# Variants of a minibinder against 2-amino-4-hydroxy-6-hydroxymethyldihydropteridine diphosphokinase

The target is 2-amino-4-hydroxy-6-hydroxymethyldihydropteridine diphosphokinase from Cyanobacteriota.

Target sequence: MSASLADQACSLAVALGANRPSAAGSPQQTLIDVRPQLEQLLCDWAQISLSRISCSWSPLLETAPVGGPPGQPMYCNAVLLIRGVPGAPDAEAALALLDRLQALEAQYGRDRDREVRWGPRSLDLDLLFWGDWRLEHPRLVLPHPRLHLRSFVMEPLLAAMQRSTHWRS

Starting minibinder sequence: MEGLSPEERRRVIRNAILDVLERKLIEEIERIDAFEANTPGYDKTYIGALGGEPKPPEDVEETHEYVMSLIQEALRLSQ

Predicted complex (target, then binder):
């Protein structure tokens, strides 16, 4: 019964999206600028040094807007896959991570939050899964219930999964 | 698989799983796009776990479980 939680360095994935500029610039610039902050956020949350986890970033995926008037901004998506998260998943930790992710989103889109309560964001961060653990909570469902329906999530996730080497720049 | 080290064997199996996932995505991409286009209020770039999204059909839910199992197996084999 105590099988191997000590063996389980869990994988965890976060999807990133941006469809409006931020103070960092274009959506592409936003998704690059946020990288060290998201990595540090995850290390702080997991209480582990960056040298002890594996971070695999997907390439940026740019897509044209679907529907609507011509000239809409390009969408930009990416996935961060990390391996080496210690310990068993639990709901309190997952919700704490969600809080931190939402704070980081606000840092990149604070002016837009003032204008629209559900409007477009200059940064969206979503937790996709944490190991094989399932959570159904009003604020968070894991694995993300629609990740398999989103090519802009699945494509970068598959790219990130092909990177098994742990390197720091 | 004969004569491969355990690590080589895991890599071969992992890559086969990734090929299955990629093929599944390619085969479903047109259906996924059609579903999104026909679902009012569905934002293709929206990835949050916010409420209000329409529930997918039941066969899409079974596909979710299958896809997640393949993702987890590929991750396990990446040791």

All structures and effects on binding described here come from computation, not measurement.

## Round 1: A74Y

A74Y, in binder helix 2, leaves predicted affinity essentially unchanged. Alanine only grazes target M161, whereas tyrosine rests against M161 and Q162. The binder shifts, gaining contacts with target L158 and Q162 but losing some with H148 and L149, which may offset each other. The starting design remains the running best.

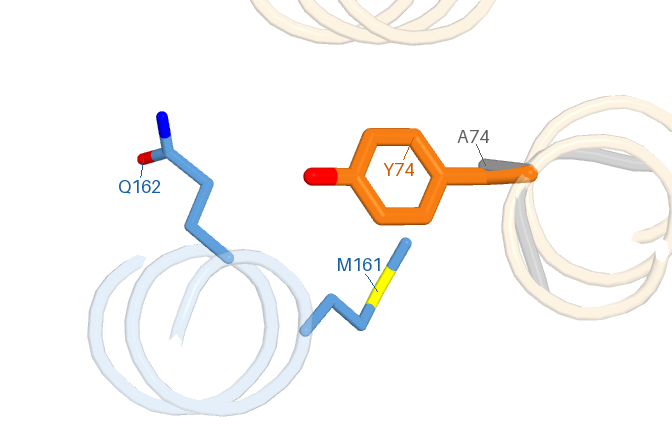
A74Y beside target M161 and Q162, with the old side chain in gray, the new one in orange and target residues in blue. Only one of the repeated predictions is pictured each time, with dashes for its possible hydrogen bonds; some don't hold up in repeat predictions, and the text doesn't count them.

## Round 2: E53D and I71Y

Together, E53D and I71Y are predicted to destabilize the complex greatly and are dropped. In the binder loop, E53 forms salt bridges with target R146 and R150, while the shorter aspartate scarcely reaches R146. On helix 2, I71 lies against target F129 and M161. Tyrosine keeps both, adds L157 and L158, and hydrogen-bonds to the L157 backbone in a shifted pose. Lost charge pairing or added bulk could be responsible.

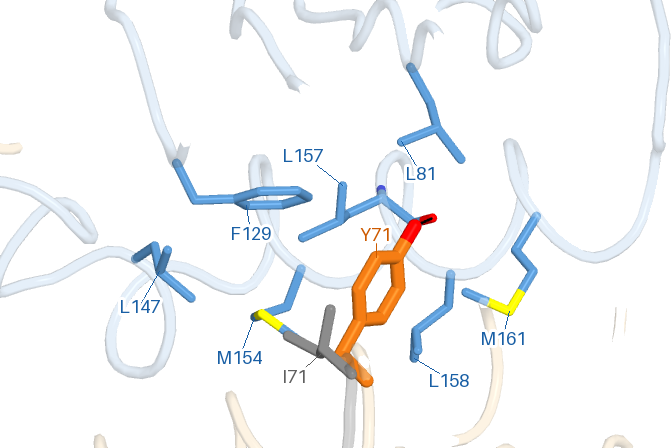
I71Y among target residues including F129, L157, L158 and M161.

## Round 3: I32M and E36Q

Predicted affinity decreases with the helix 1 changes I32M and E36Q, and neither is kept. Binder I32 touches target L149, but methionine finds no lasting partner. Binder position 36 stays peripheral, moving from near target L149 and R150 to near V66. The lost hydrophobic contact is a plausible cause, though the two effects cannot be separated.

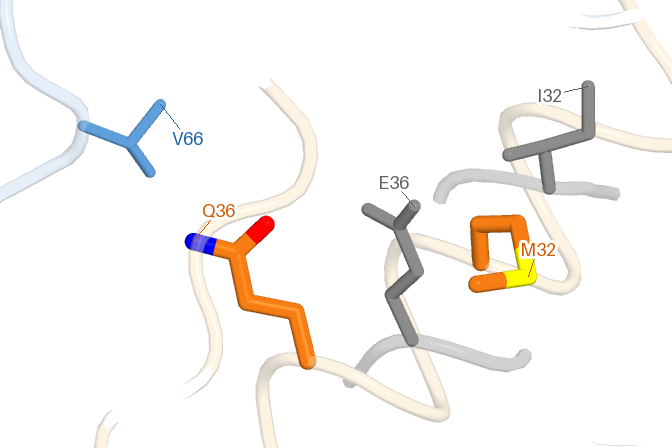
I32M and E36Q with target V66, the old binder superimposed on the new pose.

## Round 4: I71Y

I71Y alone brings a large predicted loss and is discarded. Isoleucine fits against target F129 and M161, but the tyrosine variant cannot be placed reliably, so its contacts are unknown. This change is therefore damaging even without E53D, probably because the hydrophobic patch poorly accommodates a large ring with a polar tip.

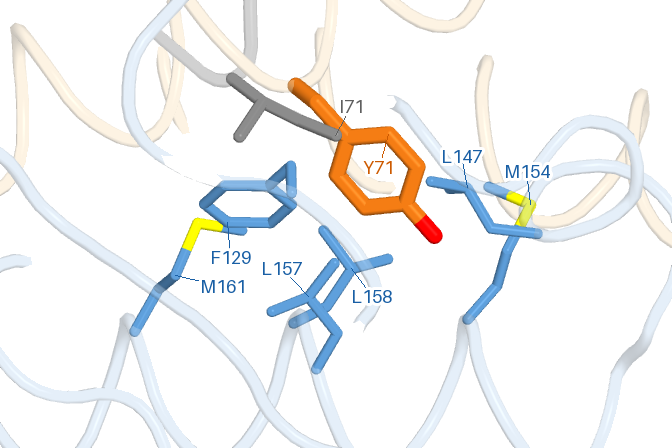
I71Y with target residues including F129, L147, M154 and M161.

## Round 5: H64F

H64F, in helix 2, is predicted to diminish binding and is not retained. Histidine sits against target P143, P145 and H148 and hydrogen-bonds to the H144 backbone. Phenylalanine contacts target P143, L147 and H148, but its ring cannot form that bond. New helix 1 contacts with target M154 and L158 apparently do not compensate.

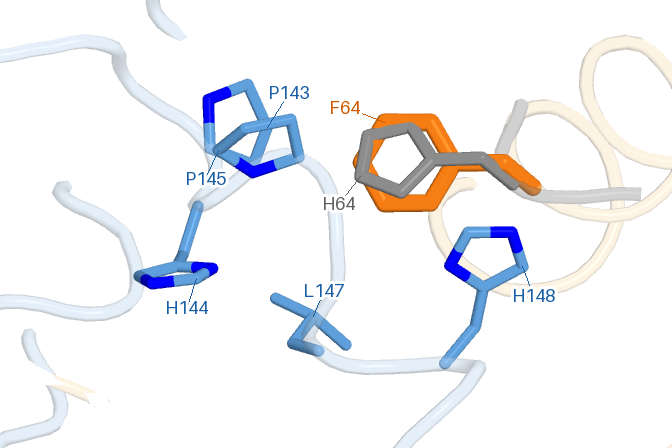
H64F with target P143, H144, P145, L147 and H148.

## Round 6: Y46M and H64D

Combining Y46M with H64D gives a predicted loss, leaving the running best as it is. Binder loop position 46 only skims the target with either side chain. D64 hydrogen-bonds to target H148 but gives up histidine's packing and its bond to the H144 backbone, and other contacts with target R146 and L149 disappear. Polarity alone seems insufficient at binder position 64, although Y46M may contribute.

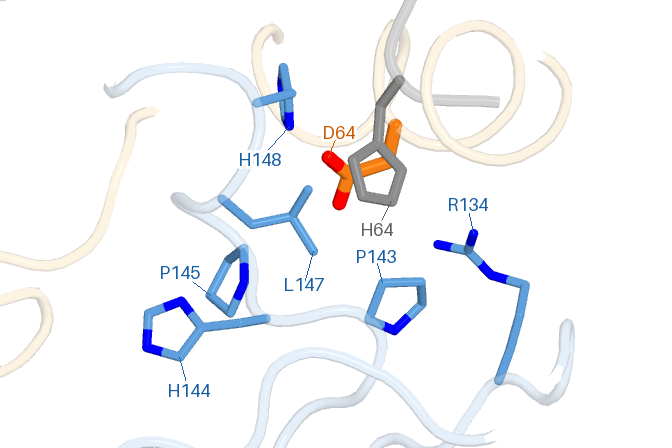
H64D with target residues including P143, H144, P145 and H148.

## Round 7: K44E and H64F

K44E with H64F is predicted to destabilize the complex, and both are set aside. Binder loop residue K44 leans on target F152, whereas glutamate merely brushes R150. Here F64 retains histidine's packing partners, target P143, P145 and H148, yet again lacks the bond to H144. Since H64F is unfavorable by itself, the role of K44E is unclear.

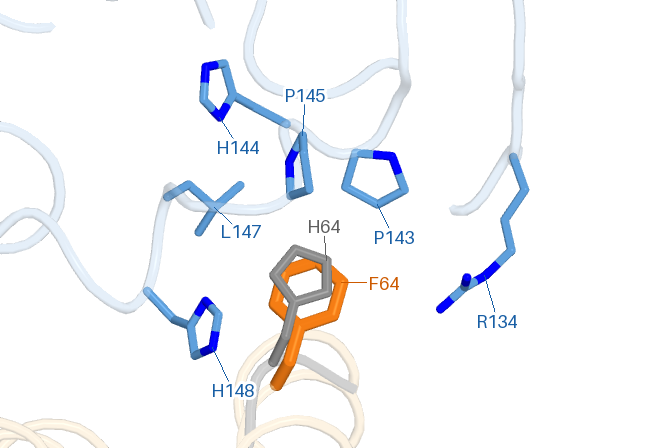
H64F with target residues including R134, P143, P145 and H148.

## Round 8: K44Y and H64V

Predicted affinity decreases sharply with K44Y and H64V, so neither carries forward. The original residues engage target F152 and the P143–H148 segment, respectively, but the variant has no dependable binding geometry. Valine offers neither a ring nor a side-chain hydrogen bond, which fits the other losses at binder position 64, though K44Y may share the blame.

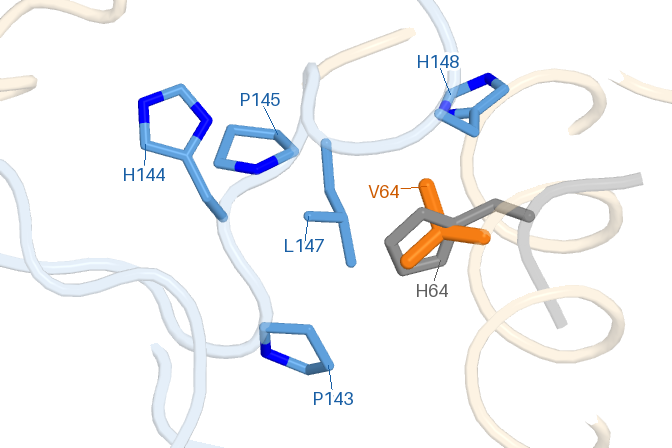
H64V with target P143, H144, P145, L147 and H148.

## Round 9: L75R

L75R, late in helix 2, is predicted to diminish binding severely and is rejected. Leucine nestles against target L81, F129 and M161. No trustworthy arrangement emerges for the arginine variant, but placing a charge among these nonpolar side chains would probably be costly.

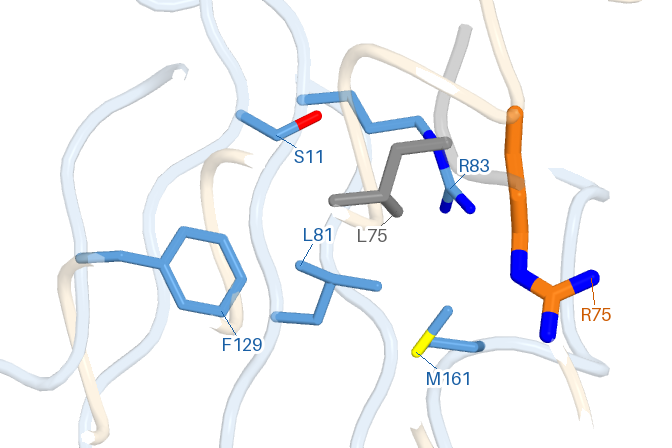
L75R superimposed on the earlier design's pose, with target residues including L81, R83, F129 and M161.

## Round 10: G48S and Q72W

G48S and Q72W together are predicted to be neutral, and the running best stands. The backbone of binder G48 hydrogen-bonds to target D126, while serine makes no persistent contact. On helix 2, tryptophan preserves glutamine's bond to the target G131 backbone and its contact with D132, and also reaches P143. The effects may cancel, or both may be small.

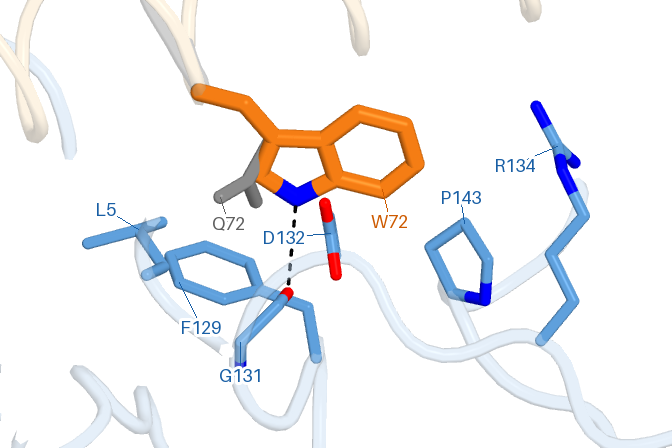
Q72W with target residues including G131, D132 and P143.

## Round 11: A74L and L75R

A74L paired with L75R produces a large predicted loss, and the pair is dropped. Binder A74 lies at the edge of target M161, and L75 covers the hydrophobic patch there. The variant's placement is too uncertain to assign contacts. The result resembles that of L75R alone, suggesting that a neighboring leucine cannot replace the one removed.

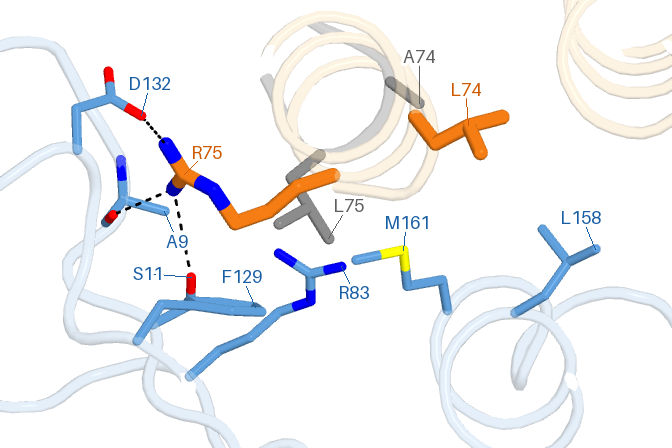
A74L and L75R with target residues including R83, F129, L158 and M161.

## Round 12: D33K

D33K, in helix 1, is predicted to boost binding strongly and becomes part of the running best. Aspartate has no stable target partner, whereas lysine lies against target S151 and forms a salt bridge with E155. Reversing the charge probably suits this acidic spot. The binder also repositions: its D19 and E22 pair with target R168, and its R14 bonds to the target S169 backbone. These additions appear to outweigh the loss of contacts from binder I32 and P54.

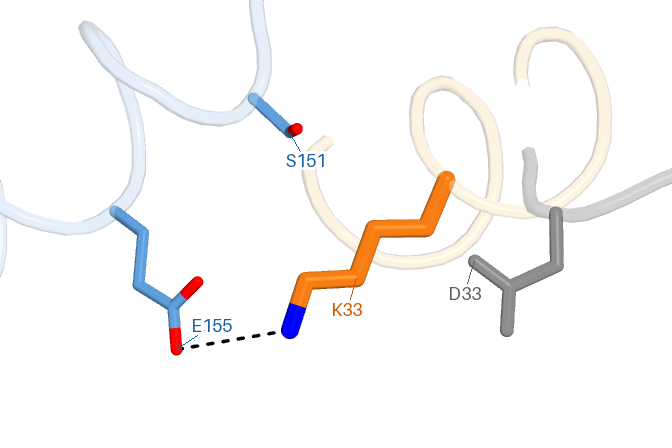
D33K with target S151 and E155, the old binder superimposed on the new pose.

## Round 13: L50Q and E61L

Adding L50Q and E61L to the D33K design leaves predicted affinity about level, and neither is adopted. Binder loop residue L50 has only a glancing contact with target R121, which glutamine lacks. Position 61 of helix 2 has no consistent target contact with either residue. Both sites presumably contribute little to the interface.

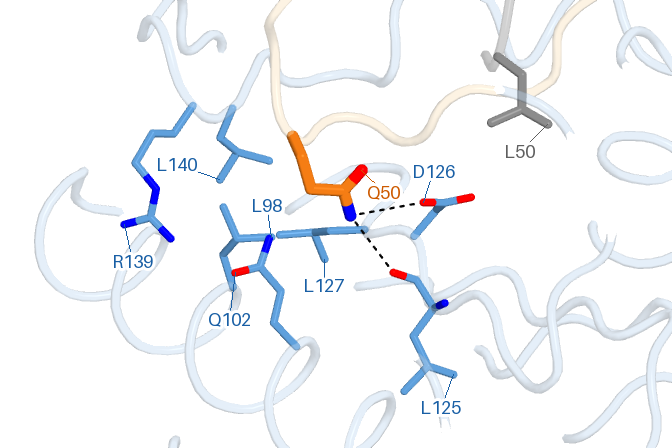
L50Q with target residues including L125, D126 and L127, the old binder overlaid on the new pose.

## Round 14: D43S and E58F

The loop changes D43S and E58F are predicted to stabilize the complex, and both join D33K in the running best. Binder D43 contacts target V66, while serine only approaches R150 and F152. Binder E58 has no regular partner, but phenylalanine settles against target L149. Elsewhere, binder I32 regains target L149 while losing R150 and M154, and the binder I47 backbone bonds to target R150. Better coverage of nonpolar L149 may explain the gain, but neither change is tested alone.

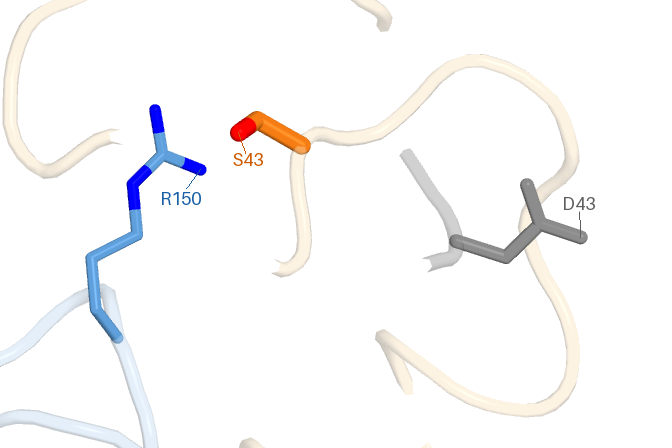
D43S with target R150, the old binder overlaid on the new pose.

## Round 15: L25A and I32V

L25A and I32V, both in helix 1, give a predicted loss and are not kept. Alanine still touches target L158, as leucine does, and valine keeps isoleucine's partners, target L149 and S151, while adding R150. These direct contacts do not explain the result. Smaller side chains may pack less snugly, and nearby binder I26 and E36 lose their packing against target L158 and S151, respectively.

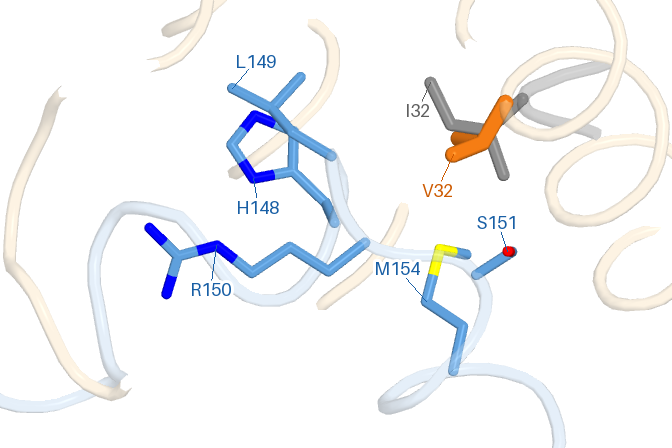
I32V with target residues including L149, R150 and S151.

## The design carrying D33K, D43S and E58F

The best design overall combines D33K, D43S and E58F, with a large predicted gain over the start and a confidently modelled interface.

Final sequence: MEGLSPEERRRVIRNAILDVLERKLIEEIERIKAFEANTPGYSKTYIGALGGEPKPPFDVEETHEYVMSLIQEALRLSQ

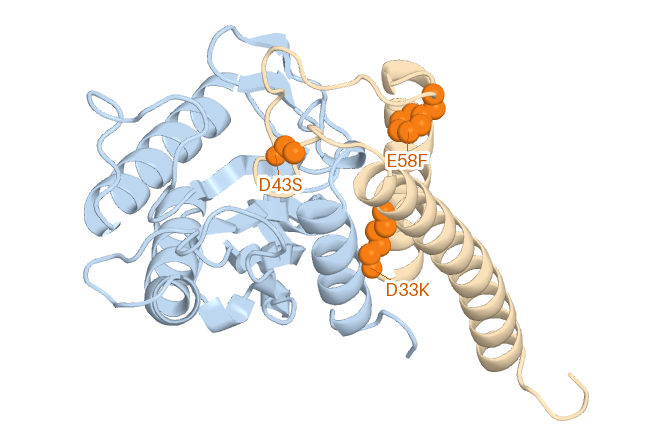
The whole final complex, with the target in pale blue, the binder in pale orange and the side chains changed by D33K, D43S and E58F as orange spheres.

## What the predictions favor

On binder helix 2, the predictions favor aliphatic residues, I71 and L75, against the patch around target F129 and M161. They also favor histidine at binder position 64, which combines ring packing with a hydrogen bond to the target H144 backbone.

On helix 1, they favor complementary charges, most clearly K33 opposite target E155, accompanied by binder D19 and E22 opposite target R168. Binder L25, I29 and I32 supply hydrophobic packing along target L149 to L158. In the loop, the preferred design has E53 pairing with target R146 and R150, and binder F58, introduced together with S43, covering target L149.

Binder positions 48, 50, 61, 72 and 74 appear more tolerant, although most of that evidence comes from paired changes. The predictions argue against tyrosine at 71, arginine at 75, replacing H64, and shortening L25 and I32 together.